The target is dihydrofolate reductase from Bacillota, the enzyme that reduces dihydrofolate to tetrahydrofolate. The site is a largely hydrophobic cleft, formed mainly by helices and loops, with many basic side chains around its rim. The binder is a 68-residue helical minibinder whose second helix lies along this cleft.

Target sequence: MTISLIVAADENSAIGFKNKLLCKLKGDLKYFKEKTTNHTIIMGRKTFESIGKSLPNRTNIILTSNVDYDTDEEVYIYNSLSELMEDYKEAEDDEEVFVIGGSTLYSQFMDYADTIYLTRIHNKFDNADAHFPKMNMDEWKRVAYEVRYEDKDNDFDYTFYTYKRKGNK

Starting binder sequence: MSDDPWTLEEVAEMDPDLLAIAIAFQFAAADGDPPRVEAIRQSAVLRFYRAYLETGGRYTDETFRLAR

The two are predicted to dock like this:
Amino acid sequence: MTISLIVAADENSAIGFKNKLLCKLKGDLKYFKEKTTNHTIIMGRKTFESIGKSLPNRTNIILTSNVDYDTDEEVYIYNSLSELMEDYKEAEDDEEVFVIGGSTLYSQFMDYADTIYLTRIHNKFDNADAHFPKMNMDEWKRVAYEVRYEDKDNDFDYTFYTYKRKGNK
Amino acid sequence: MSDDPWTLEEVAEMDPDLLAIAIAFQFAAADGDPPRVEAIRQSAVLRFYRAYLETGGRYTDETFRLAR
Repeated sequence: MTISLIVAADENSAIGFKNKLLCKLKGDLKYFKEKTTNHTIIMGRKTFESIGKSLPNRTNIILTSNVDYDTDEEVYIYNSLSELMEDYKEAEDDEEVFVIGGSTLYSQFMDYADTIYLTRIHNKFDNADAHFPKMNMDEWKRVAYEVRYEDKDNDFDYTFYTYKRKGNK
Repeated sequence: MSDDPWTLEEVAEMDPDLLAIAIAFQFAAADGDPPRVEAIRQSAVLRFYRAYLETGGRYTDETFRLAR
């Protein structure tokens, strides 16, 4: 099993902006779709409840400490990170599981992640109130990047970075 | 109120999978924070998604009417 974090963050690592709900980056939505389709995604309960449905064309995992949580949607529910990791111990090495946020889940999974797909939005938003956790750059190697430019569908220049954990399997 | 970066016309150009992803990004970034969750519920993306679900998963004139 490969654990990947996938995130879009600005130059201050901001991922959430009160009253400025969205930066329009249609290119990043397409990138997320390409990376996660036919793979597994992990989200928190509050995120899932706000969406109201599972995301199509991928396996949806909900991580919640509420042992009584249930839903009519086709999802898998785990009550702790330990329970999830134990169930996936026998998963194939090429099975990629994507943590899609928010900041609480990114923090919980940072020490277990093998890969980070970071979309860097080339802007500094004011008054951000949620952030991607600090990466220790002694532990992470940038293995790829792809520059994208502002246009009618994308409000800012942005870069897709891929980081892999150094010497850790 | 708040500036919405998308118009209903732009949202309607998203396929249903991409639309669902846009919604997931917004709510994941909100991390359950009530003011951010409420702003998302008022956005063109969510209004169109709700209309899409109400019309049986179709992009029709009725979908647009309900989203407005």

All structures and outcomes here are computed rather than measured, so real binding may differ. Each mutant is made from the working design, the best so far, and compared with it.

## D17→V/L18→K

Predicted affinity is much lower with D17→V/L18→K. In binder helix 2, D17 forms a salt bridge with target R58 and a hydrogen bond with N57, while binder L18 rests against target K26, L29, K30 and K33. The mutant cannot be placed reliably. Removing an acid and adding a lysine could both be costly beside this basic rim.

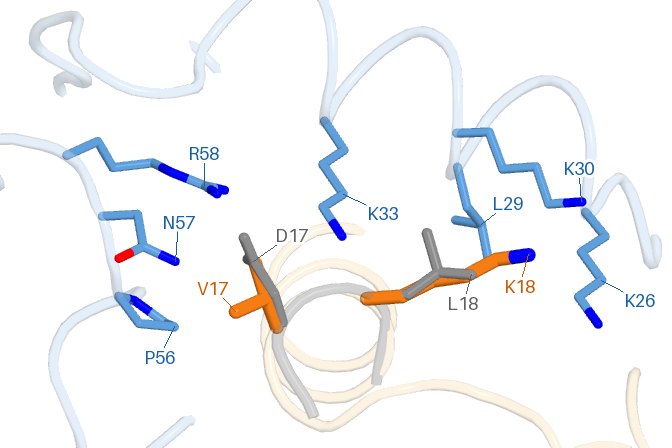
D17→V/L18→K overlaid on the earlier pose, with old side chains gray, new ones orange and target residues, including L29, K33 and R58, blue. Here and below, any dashes link polar atoms that lie close in one sampled model; the discussion ignores those that don't recur across predictions.

## M14→V/A22→R

M14→V/A22→R is predicted to be very harmful. Binder M14, in a loop, and A22, in helix 2, both touch target L29, and the mutant has no dependable pose. Arginine may be too large and polar for the alanine's space, though its effect is not isolated.

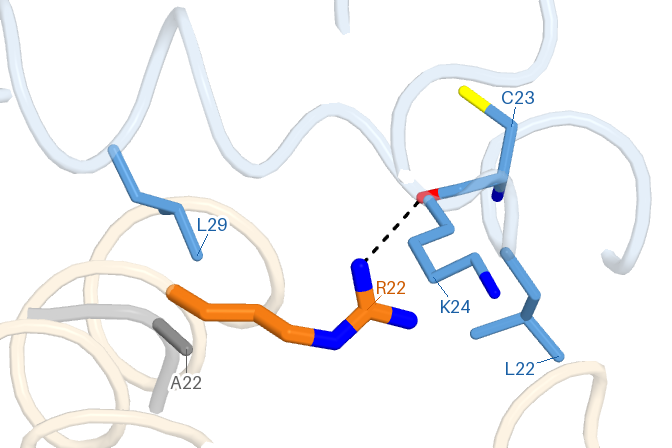
A22→R beside target L22, C23, K24 and L29.

## V45→W

V45→W leaves predicted affinity about the same. The valine, in binder helix 4, has no stable target contact. Tryptophan reaches target L21, but binder M14 loses touch with target L29, perhaps offsetting the gain. The change is not kept.

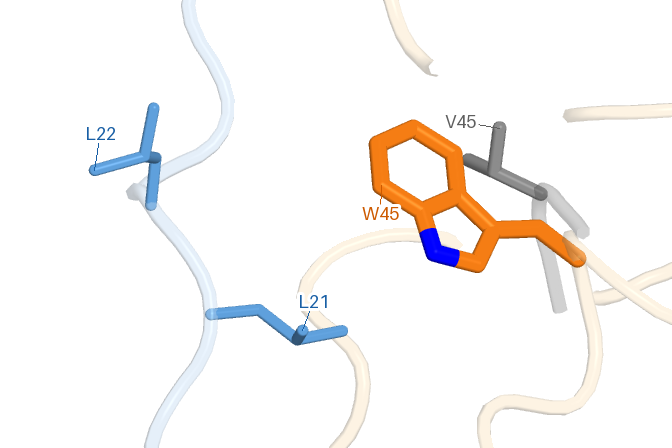
V45→W near target L21 and L22.

## D15→I

With D15→I, predicted affinity is far lower. This binder loop aspartate pairs with target K33, and the isoleucine mutant has no convincing placement. The cause could be the lost salt bridge or a branched, hydrophobic side chain that suits the loop poorly.

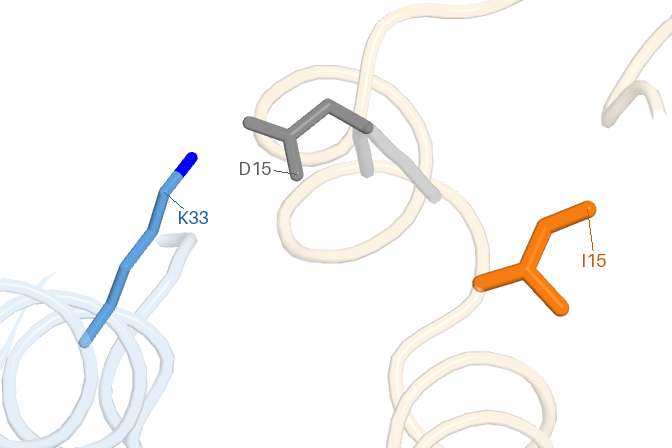
D15→I overlaid on the earlier pose, with target K33.

## F25→R

F25→R gives much higher predicted affinity and becomes the working design. The phenylalanine in binder helix 2 lies against target L29 and F32. Arginine keeps the F32 contact, reaches target V7, hydrogen-bonds to the I6 backbone and forms a salt bridge with D28. Burying a charge is usually costly, but these polar partners deep in the cleft probably repay it.

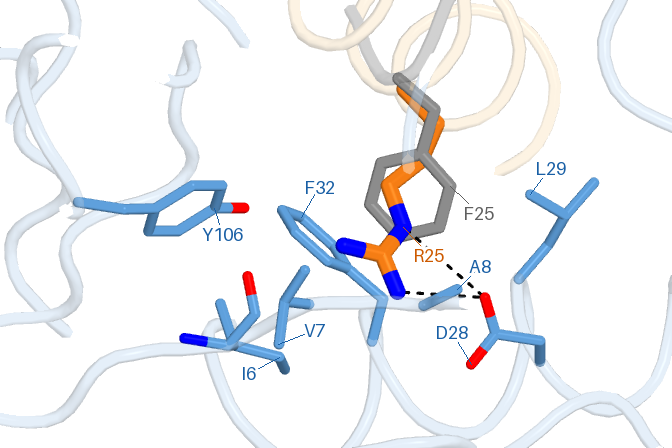
F25→R among target I6, V7, D28, L29 and F32.

## I21→W

I21→W is predicted to be harmful. From binder helix 2, isoleucine touches target L29, F32, K33 and R58. Tryptophan trades K33 and R58 for I100, and binder R25 exchanges its contacts with target V7 and F32 for A8. The large ring may be crowding its neighbor.

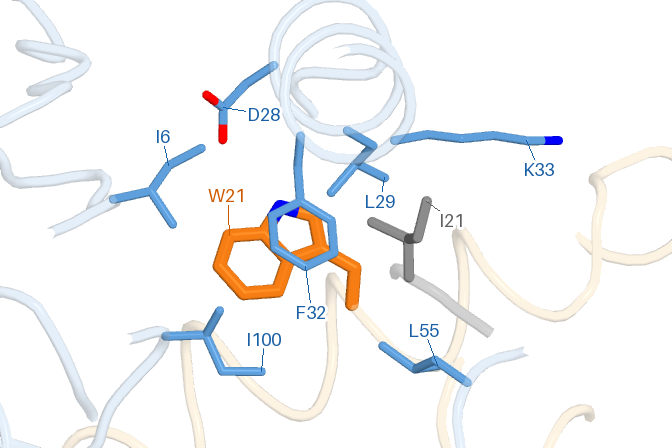
I21→W with target L29, F32, K33 and I100.

## R25→M/F27→M

Predicted affinity is higher for R25→M/F27→M, and both helix 2 changes are carried forward. Binder M25 touches target F32 without the arginine's polar bonds, while binder M27 keeps the phenylalanine's contacts with target S50 and I51. Binder D17 gains a salt bridge to target K33, and binder V37 meets target S50. Flexible methionines may help the helix settle, but neither can be credited alone.

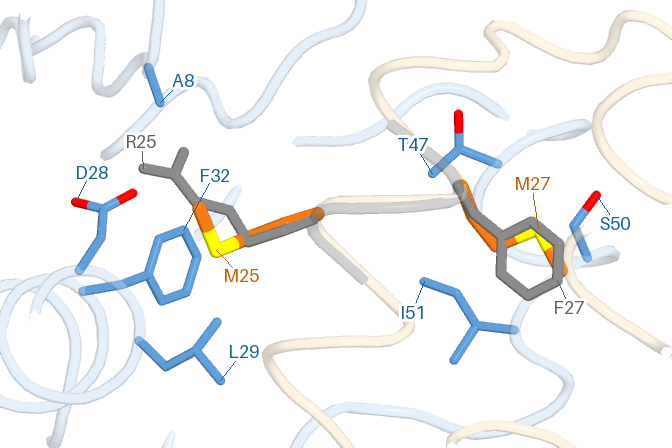
R25→M/F27→M with target D28, F32, S50 and I51.

## D15→S

D15→S is predicted to be harmless, with no real gain, so aspartate stays. The salt bridge to target K33 disappears, while binder M14 and R36 pick up target K26 and G16, respectively. The bridge seems dispensable in this design, suggesting that isoleucine's shape or hydrophobicity was part of the earlier problem.

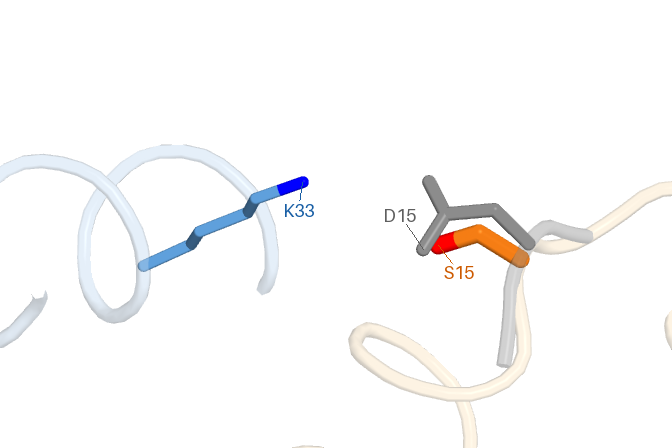
D15→S beside target K33.

## W6→D/M25→E

For W6→D/M25→E, predicted affinity is much lower. Binder loop residue W6 covers target K24, K26 and L29; aspartate instead touches C23 and hydrogen-bonds to its backbone. Binder E25 loses methionine's contact with target F32 and puts a negative charge near D28, and the binder shifts. Repulsion and lost hydrophobic cover may both contribute.

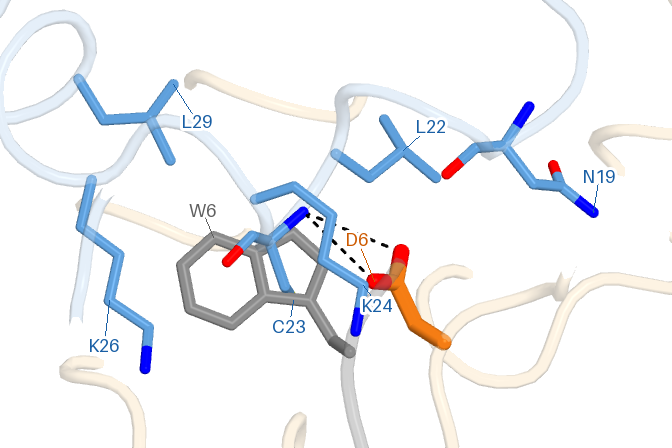
W6→D with target C23, K24, K26 and L29.

## M27→I

M27→I lowers predicted affinity. Isoleucine retains target S50 and I51 and adds T47, so the contacts do not explain the loss. Its branched shape may fit less comfortably.

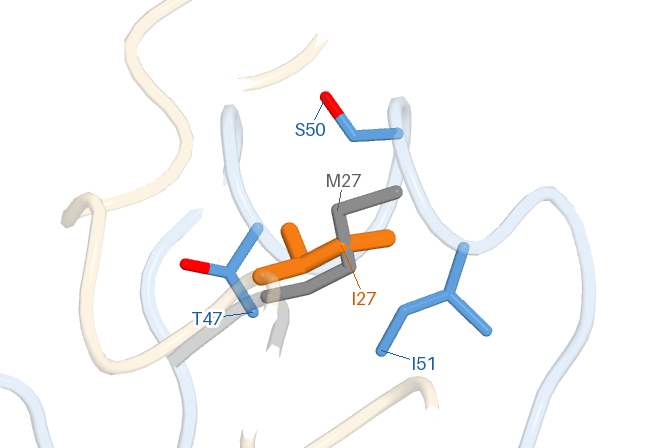
M27→I against target T47, S50 and I51.

## I21→K

The change I21→K is predicted to be strongly harmful. Isoleucine sits between the target's hydrophobic L29 and F32 and its basic K33 and R58. No reliable pose emerges with lysine, whose positive charge probably suits neither pair.

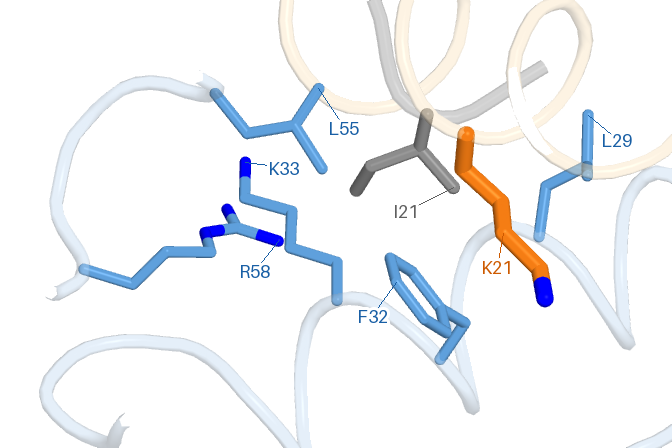
I21→K among target L29, F32, K33 and R58.

## D17→W

D17→W makes predicted affinity far lower. Tryptophan touches target K33, P56 and N57 but cannot replace aspartate's salt bridges to K33 and R58. Other contacts rearrange, with binder I21 losing target R58. Charge pairing appears to matter more here than added surface.

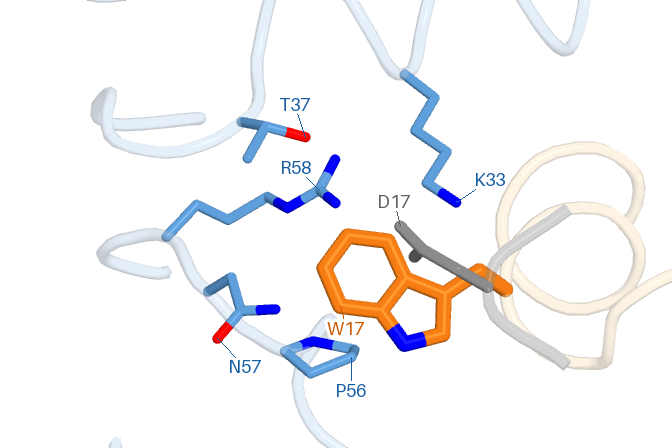
D17→W with target K33, P56, N57 and R58.

## V37→T

V37→T is predicted to be very harmful. Valine in binder helix 3 touches target S50, whereas threonine has no lasting target contact. The binder moves, and its I21 and A24 lose target R58 and L55, respectively. The two side chains are similar in size, so the added hydroxyl may disturb nonpolar packing that positions the helices.

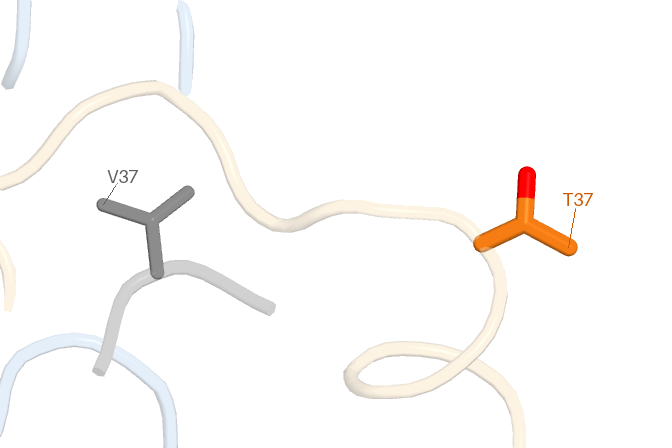
V37→T, with the old binder overlaid on the new pose and no target residue close enough to draw.

## I23→A

With I23→A, predicted affinity is higher, and this mutant becomes the working design. Isoleucine in binder helix 2 presses on target I51, which alanine only grazes. Binder M14 and M25 gain target L29 as binder I21 loses it, and binder D17 trades its salt bridge with target K33 for a hydrogen bond to N57. Less bulk may let the helix seat better.

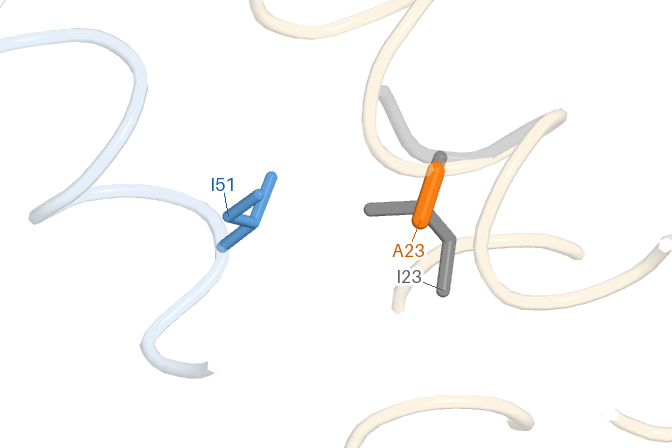
I23→A beside target I51.

## A20→T/M27→A

Predicted affinity is much lower after A20→T/M27→A. In helix 2, binder A20 just brushes target L55 and P56, and binder M27 covers target S50 and I51. The mutant's placement is uncertain. Threonine could crowd the first spot, or alanine could leave a gap at the second.

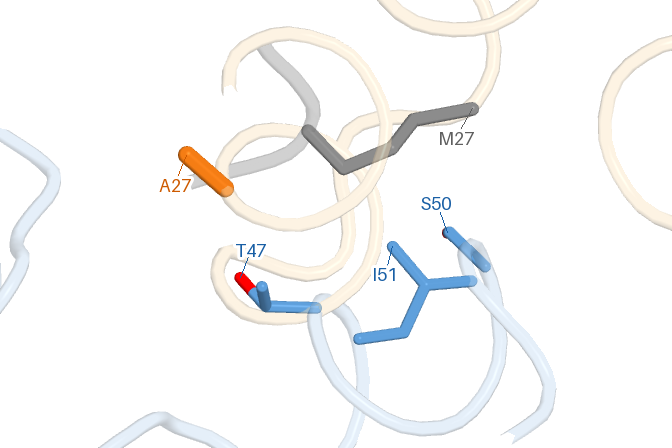
M27→A overlaid on the earlier pose, with target T47, S50 and I51.

## A20→G

A20→G is predicted to be highly harmful. Alanine's slight contact with target L55 and P56 hardly explains why the mutant has no trustworthy pose. Glycine favors helices much less than alanine does and may destabilize binder helix 2.

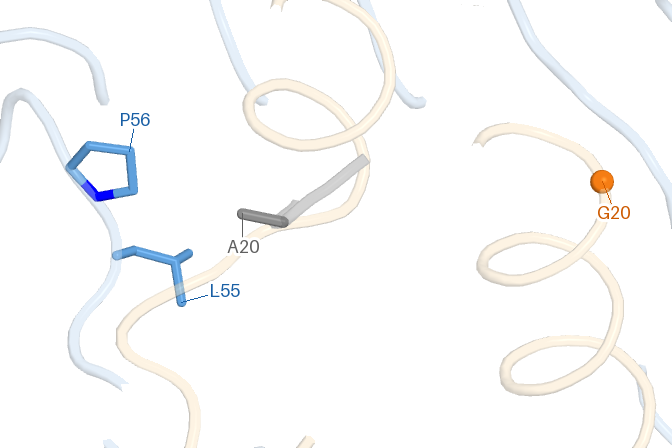
A20→G overlaid on the earlier pose, with target L55 and P56.

## I21→N/G32→E

I21→N/G32→E has far lower predicted affinity. Binder I21 lies against target F32, K33 and R58, while binder loop residue G32 skims target K46. The mutant cannot be positioned with confidence. Asparagine may be too polar beside F32, and the loop may need glycine's flexibility; the two effects cannot be separated.

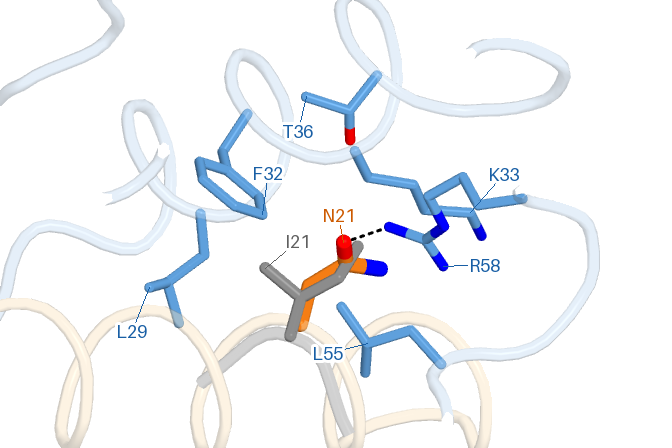
I21→N with target L29, F32, K33 and R58.

## The resulting design

The best design overall is the I23→A mutant, which differs from the start by I23→A/F25→M/F27→M and has much higher predicted affinity.

Final binder sequence: MSDDPWTLEEVAEMDPDLLAIAAAMQMAAADGDPPRVEAIRQSAVLRFYRAYLETGGRYTDETFRLAR

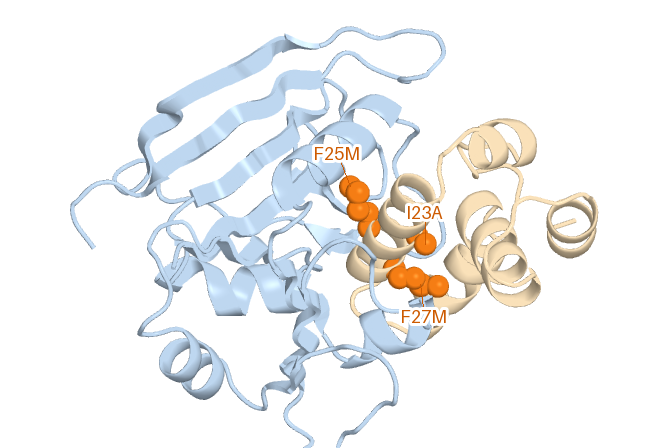
The final complex, with the target pale blue, the binder pale orange and side chains that differ from the start as orange spheres.

## What the predictions favor

The predictions favor a helix with medium-sized hydrophobic side chains facing the cleft: binder L18, I21 and M25 around target L29, F32 and K33, and binder M27 against target S50 and I51. Binder position 25 also suits arginine, which pairs with target D28 and is predicted to bind much better than phenylalanine. Alanine is favored at binder positions 20 and 23, and probably at 22.

At the rim, the predictions favor an acid at binder position 17, facing target R58, while binder position 15 accepts aspartate or serine. Binder V37 is best left nonpolar, and W6 probably provides useful cover over target K24, K26 and L29.

The binder changes to avoid are tryptophan or lysine at 21, tryptophan at 17, isoleucine at 15 or 27, glycine at 20 and threonine at 37. Lysine at 18, arginine at 22 and glutamate at 25 also look unfavorable, though each appears only alongside another change.